# Fitting a minibinder to a VbhA domain antitoxin

The binder covers a surface of helices and adjoining loops, where hydrophobic side chains mix with polar and charged ones. It belongs to an antitoxin VbhA domain-containing protein from Actinomycetota.

Target sequence: MLIETLSVREAREQLPRMLERFRNGDRTPVGVGSHRKTEAVMVPVEVFDELTAERTRALTQATASVRAEGLTPGADADAIMERWTRGEISTTHMRELIRRLYGVA

Starting minibinder, 91 residues: NEEVKEDERKFRRIGEKLDEYEKFVDENKDEMEEPDEPYDIIKFAREQISNFFKASPKDRKKRKRYKEYIIFFFFFLIAKLKKEKEFMKKQ

Here is the predicted structure of the unmutated complex.
Amino acid sequence: MLIETLSVREAREQLPRMLERFRNGDRTPVGVGSHRKTEAVMVPVEVFDELTAERTRALTQATASVRAEGLTPGADADAIMERWTRGEISTTHMRELIRRLYGVA
Amino acid sequence: NEEVKEDERKFRRIGEKLDEYEKFVDENKDEMEEPDEPYDIIKFAREQISNFFKASPKDRKKRKRYKEYIIFFFFFLIAKLKKEKEFMKKQ
Repeated sequence: MLIETLSVREAREQLPRMLERFRNGDRTPVGVGSHRKTEAVMVPVEVFDELTAERTRALTQATASVRAEGLTPGADADAIMERWTRGEISTTHMRELIRRLYGVA
Repeated sequence: NEEVKEDERKFRRIGEKLDEYEKFVDENKDEMEEPDEPYDIIKFAREQISNFFKASPKDRKKRKRYKEYIIFFFFFLIAKLKKEKEFMKKQ
């Protein structure tokens, strides 16, 4: 999917207009970066909240599915999953945290 | 030992579920946002199940840690696949 991407200078200049578009209900993501690579994406806070809610529902459903198999996720595992769901840690970083937590070579 | 046999039954069942989930990924990968990630999780989970069955039943610390690894990656796989289902519904 192609995202309209602004340079840093353009994003600085256009920020008030982008916020006005978001306030008026435009949910179209706007990228910031260079002509070769989008490095960040601006979205309305409502879109971010919706994405977080979807991930929370997925985590809740997964917990129920695991318990239906007779298993219980540990509290540390739940905490790591919540951070991953929010985008705070990458999949690679999460694997490393889990390796350290459970310590099996 | 009753606890050891219970664990073995659960992890054989998880192995069967991993086969089912792999088939789901095979059938839907073209519609998924990140189809390679479930494959990686499945591969790692199977490896930990194998390690659990290879470990001596007397080495309770090692077997407990493999159990917790298996449970985590099964949990992660289910969460990832539910997110992928939401992505596919929005296309």

All structures and effects on binding here are computational predictions, not measurements. Each trial modifies the current lead, initially the starting design, and is compared with it. Substitutions always belong to the binder.

## Trial 1: Tyr66Leu and Phe72Leu

What happens when two aromatic residues in helix 3 become leucine? The predicted effect is neutral. Neither design has a reliable placement on the target, so contacts cannot explain this.

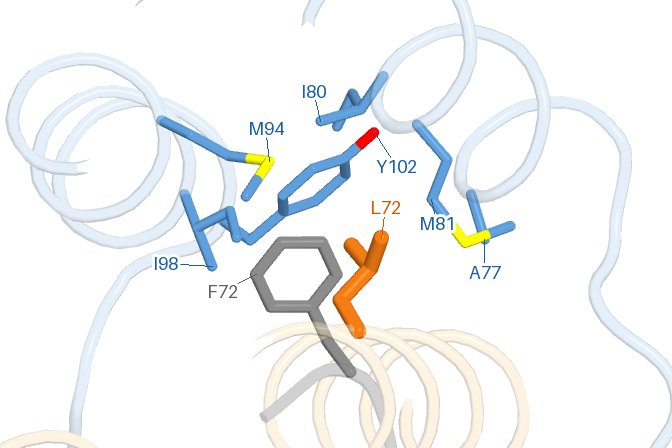
Phe72Leu (old side chain gray, new orange) is shown with target Met81, Met94, Ile98 and Tyr102 (blue). Each close-up shows one of several predicted models, with close polar atoms joined by dashes; the discussion ignores those that don't recur across predictions.

## Trial 2: Ile71Tyr and Phe75Ile

What if helix 3 gains one ring and loses another a turn away? The variant scores below the current lead. Its position is uncertain, leaving the cause open.

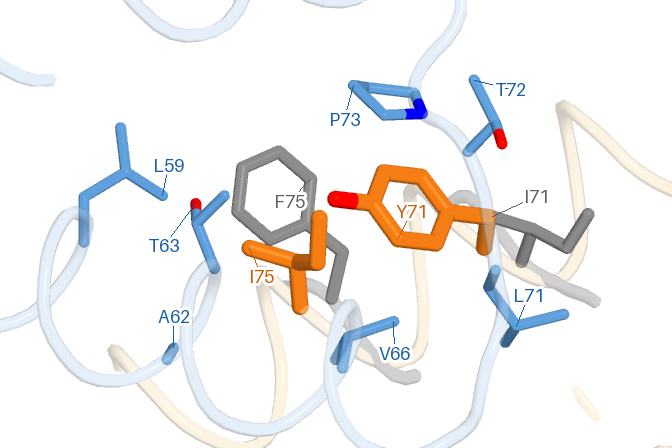
Ile71Tyr and Phe75Ile appear with target Leu59, Thr63, Val66 and Pro73.

## Trial 3: Arg65Ser and Ile78Trp

How does helix 3 fare with one less positive charge and a bulky tryptophan? The design is expected to be a weaker binder. Either change could be responsible, with no dependable contacts to consult.

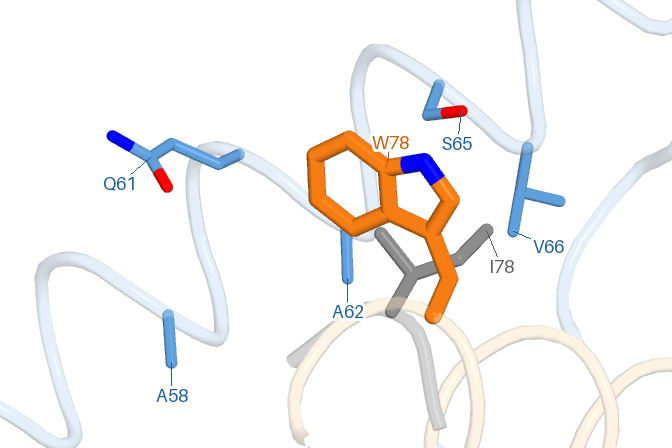
Ile78Trp appears with target Ala58, Ala62 and Ser65.

## Trial 4: Arg65Lys and Phe74Asp

What follows when helix 3 swaps basic residues and trades a ring for an acid? The pair is predicted to destabilize the complex. Aspartate is costly to bury, but the uncertain placement makes that explanation speculative.

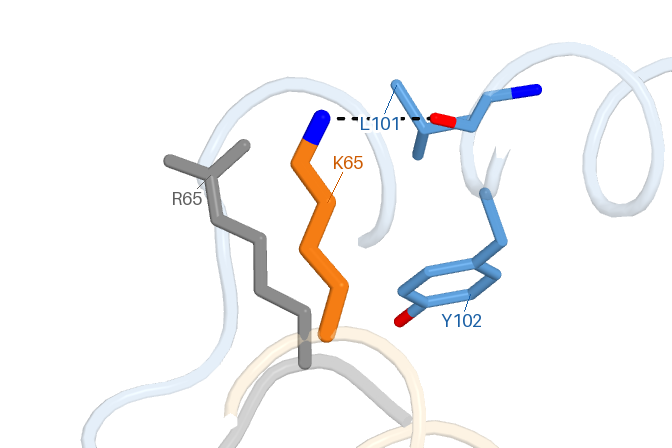
Arg65Lys appears with target Leu101 and Tyr102, with the old binder overlaid on the new pose.

## Trial 5: Tyr69Thr and Ala79Leu

Does shrinking one helix 3 side chain while enlarging another matter? The variant scores about level with the current lead, which stays. How either sits on the target is unresolved.

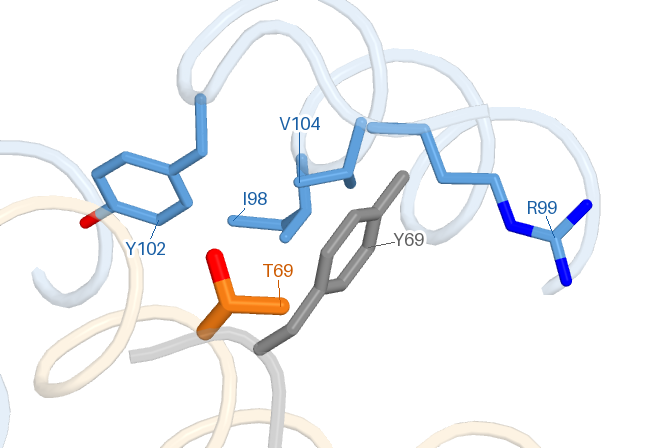
Tyr69Thr appears with target Ile98, Arg99 and Tyr102.

## Trial 6: Phe72Trp and Ile78Leu

What comes of a larger ring and a differently branched side chain in helix 3? The predicted effect is negative. Both positions stay hydrophobic, so shape may matter, though no trustworthy geometry supports this.

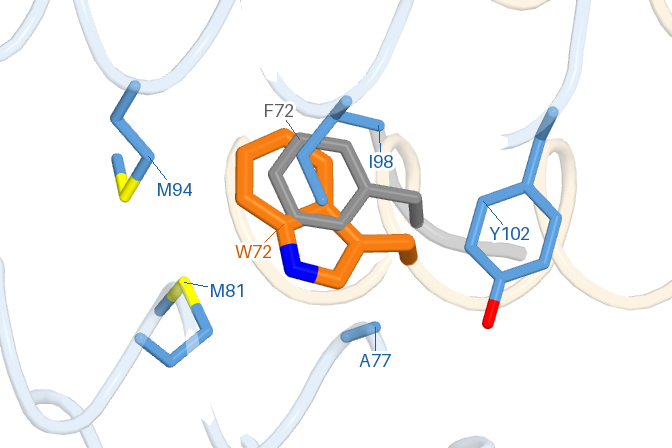
Phe72Trp appears with target Met81, Met94 and Ile98.

## Trial 7: Arg13Pro and Phe74Gly

How do proline in helix 1 and glycine in helix 3 fare? The design scores below the current lead. Its contacts are uncertain, but both residues tend to weaken helices, a plausible cause.

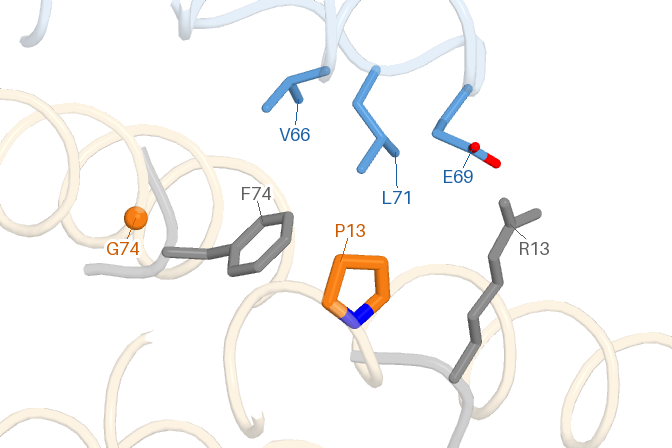
Arg13Pro and Phe74Gly appear with target Val66, Glu69 and Leu71.

## Trial 8: Tyr66Ile and Glu68Val

What if two beta-branched residues enter helix 3? The result is expected to be a weaker binder. Without a settled placement, valine's modest helix preference is only a possible reason.

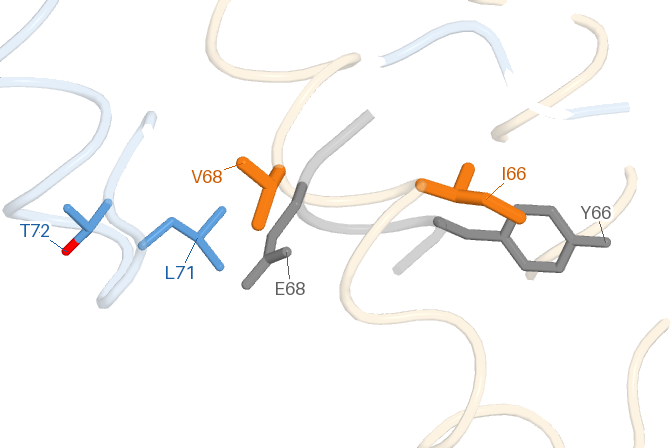
Tyr66Ile and Glu68Val appear with target Leu71 and Thr72, with the old binder overlaid on the new pose.

## Trial 9: Phe74Tyr and Ile78Met

What do an added hydroxyl and a flexible methionine do in helix 3? Predicted binding is essentially unchanged, and the current lead stays. Given the aspartate and glycine results, position 74 may prefer a ring, although contacts remain unclear.

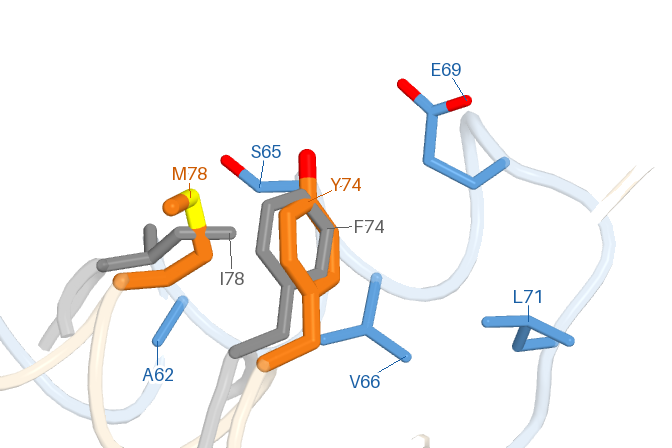
Phe74Tyr and Ile78Met appear with target Ala62, Ser65, Val66 and Glu69.

## Trial 10: Ile14Met and Phe76Val

How does methionine in helix 1 combine with valine in helix 3? The pair is predicted to destabilize the complex. Losing a ring could reduce hydrophobic burial, but the binding arrangement is too uncertain to tell.

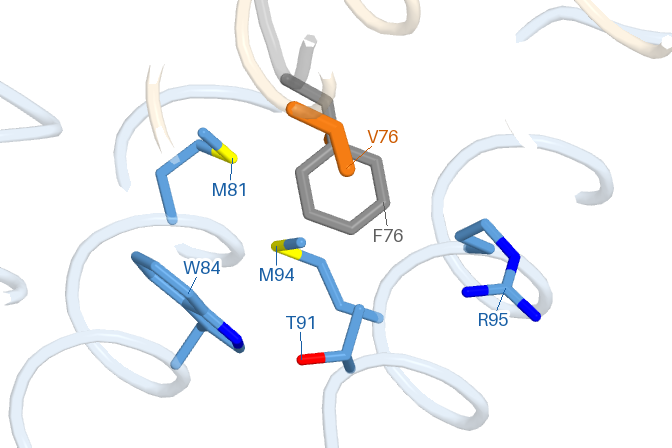
Phe76Val appears with target Met81, Trp84 and Met94.

## Trial 11: Asp40Ala and Phe75Gln

What happens when helix 2 loses an acid and helix 3 exchanges a ring for an amide? The design scores far above the current lead, and both substitutions carry forward.

The binder now takes a well-defined position. Its Gln75 nestles among target Leu59, Ala62, Val66, Pro73 and Met81 and hydrogen bonds to target Thr63. Glutamine plausibly suits this mostly hydrophobic pocket by pairing with its hydroxyl. Binder Ala40 makes no consistent target contact, though it could help by favoring a helix.

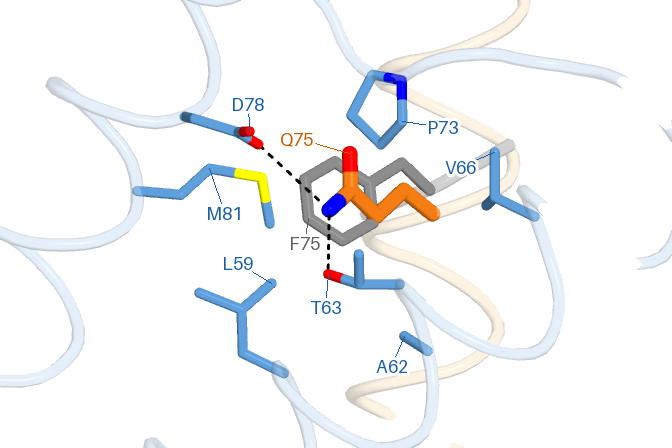
Phe75Gln appears with target Leu59, Thr63, Val66 and Met81.

## Trial 12: Phe44Glu and Glu68His

What if helix 2 gains a glutamate while helix 3 gives one up? The predicted effect is positive, and this becomes the current lead.

Binder Phe44 only grazes target Arg95, whereas Glu44 forms a salt bridge with it. Binder Phe72 also gains contact with that arginine. Binder His68 rests against target Tyr102, as the glutamate does before it. The new charge pair is a likely contributor, though it is not tested alone.

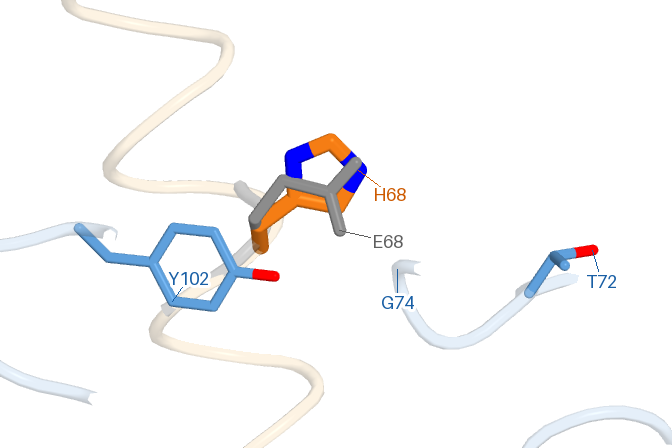
Glu68His appears with target Thr72, Gly74 and Tyr102.

## Trial 13: His68Glu and Lys83Leu

How does helix 3 respond to regaining glutamate and replacing a lysine with leucine? The pair is predicted to stabilize the complex, and both substitutions are kept.

Binder Lys83 merely brushes target Glu54, while Leu83 lies against target Glu54, Arg55, Ala58 and Trp84, probably burying more nonpolar surface. Binder Glu68 retains histidine's contact with target Tyr102, adds a hydrogen bond to it and reaches target Gly74. Binder Arg65 shifts its hydrogen bond from the backbone of target Gly103 to that of Tyr102, and binder Lys62 leaves target Val104. Either substitution could supply the gain.

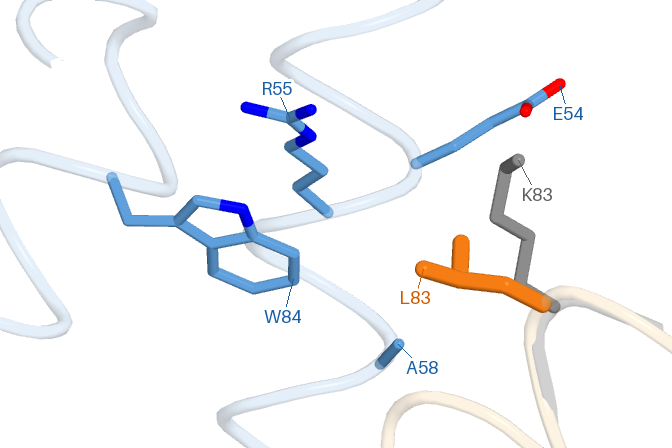
Lys83Leu appears with target Glu54, Arg55, Ala58 and Trp84.

## Trial 14: Phe72Val and Ala79Phe

What results from moving a ring two turns along helix 3? The variant is expected to be a much weaker binder and is set aside.

Binder Phe72 meets target Met81, Met94, Arg95 and Ile98. Valine keeps only Ile98 of these, adding target Ala77 and Tyr102. Binder Phe79 extends beyond alanine's partner, target Ala58, to Arg55, Leu59 and Trp84. Despite further new contacts, binder Arg65 and Glu68 lose their hydrogen bonds to target Tyr102. The redistributed bulk may underfill the methionine patch and shift the helix.

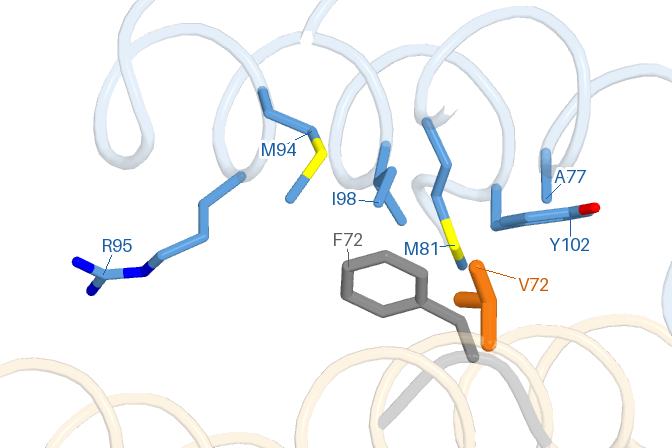
Phe72Val appears with target Met81, Met94, Arg95 and Ile98.

## Trial 15: Phe73Leu and Ile78Val

Does trimming two hydrophobic residues in helix 3 make a difference? The predicted effect is about neutral, so the current lead stays.

Either residue at binder position 73 only skims target Arg95, and binder Val78 keeps isoleucine's contacts with target Ala62 and Ser65. Changes elsewhere may cancel: for example, binder Glu44 gains a salt bridge to target Arg99, while binder Glu68 loses its hydrogen bond to target Tyr102.

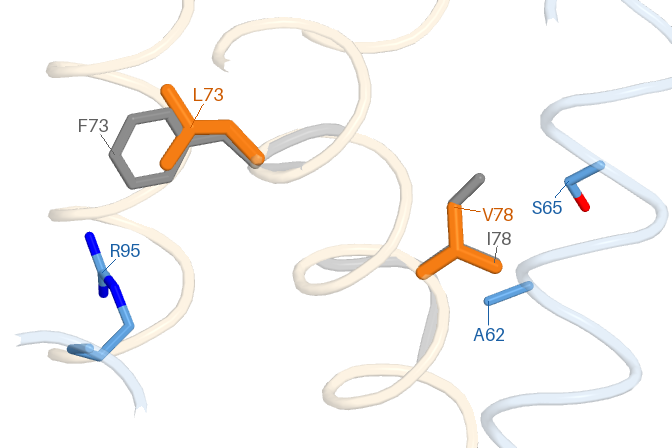
Phe73Leu and Ile78Val appear with target Ala62, Ser65 and Arg95.

## Trial 16: Arg65Lys and Gln75Phe

What if helix 3 takes lysine for arginine and phenylalanine for glutamine? The variant scores below the current lead and is dropped.

Binder Phe75 occupies much the same pocket but cannot hydrogen bond to target Thr63 and loses touch with Met81. Binder Lys65 contacts target Tyr102 and Val104 without arginine's hydrogen bond to the Tyr102 backbone, and binder Glu68 also loses its bond to that residue. These lost polar interactions may explain the decline.

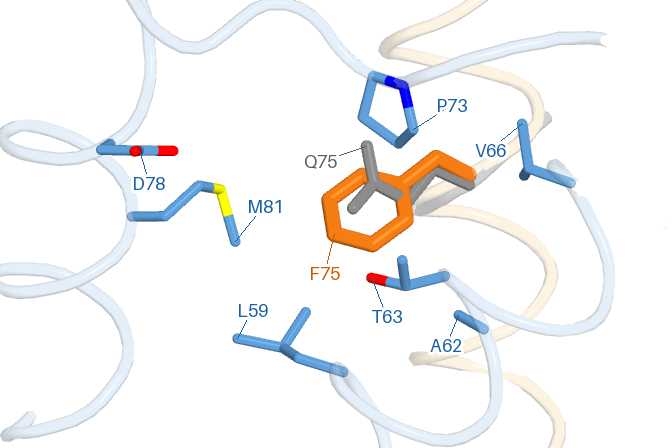
Gln75Phe appears with target Leu59, Thr63, Val66 and Met81.

## What this target wants from a binder

The best design comes from trial 13 and scores far above the start. It carries Asp40Ala, Phe44Glu, Phe75Gln and Lys83Leu.

Final sequence: NEEVKEDERKFRRIGEKLDEYEKFVDENKDEMEEPDEPYAIIKEAREQISNFFKASPKDRKKRKRYKEYIIFFFQFLIAKLKLEKEFMKKQ

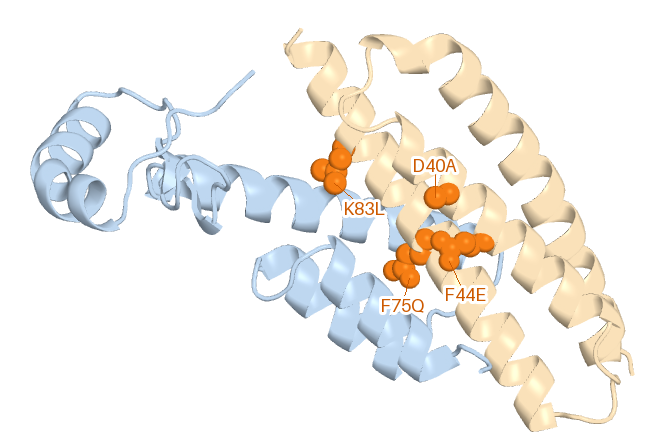
The final complex shows the target in pale blue, the binder in pale orange and side chains differing from the start as orange spheres.

The predictions favor an interface carried by binder helix 3. That means glutamine at 75 for target Thr63, phenylalanines at 72 and 76 against target Met81 and Met94, a ring at 74 beside target Val66, and leucine at 83 against target Trp84.

Around this core, they favor polar partners: binder Glu44 for target Arg95, and binder Arg65 and Glu68 for target Tyr102. The final model also pairs binder Arg13 and Lys17 with target Glu69, and binder Lys90 with target Glu54.

They disfavor purely hydrophobic residues at 75, valine at 72 or 76, tryptophan at 72, replacing Arg65, and helix breakers. Because substitutions come in pairs, each single-position preference remains an inference.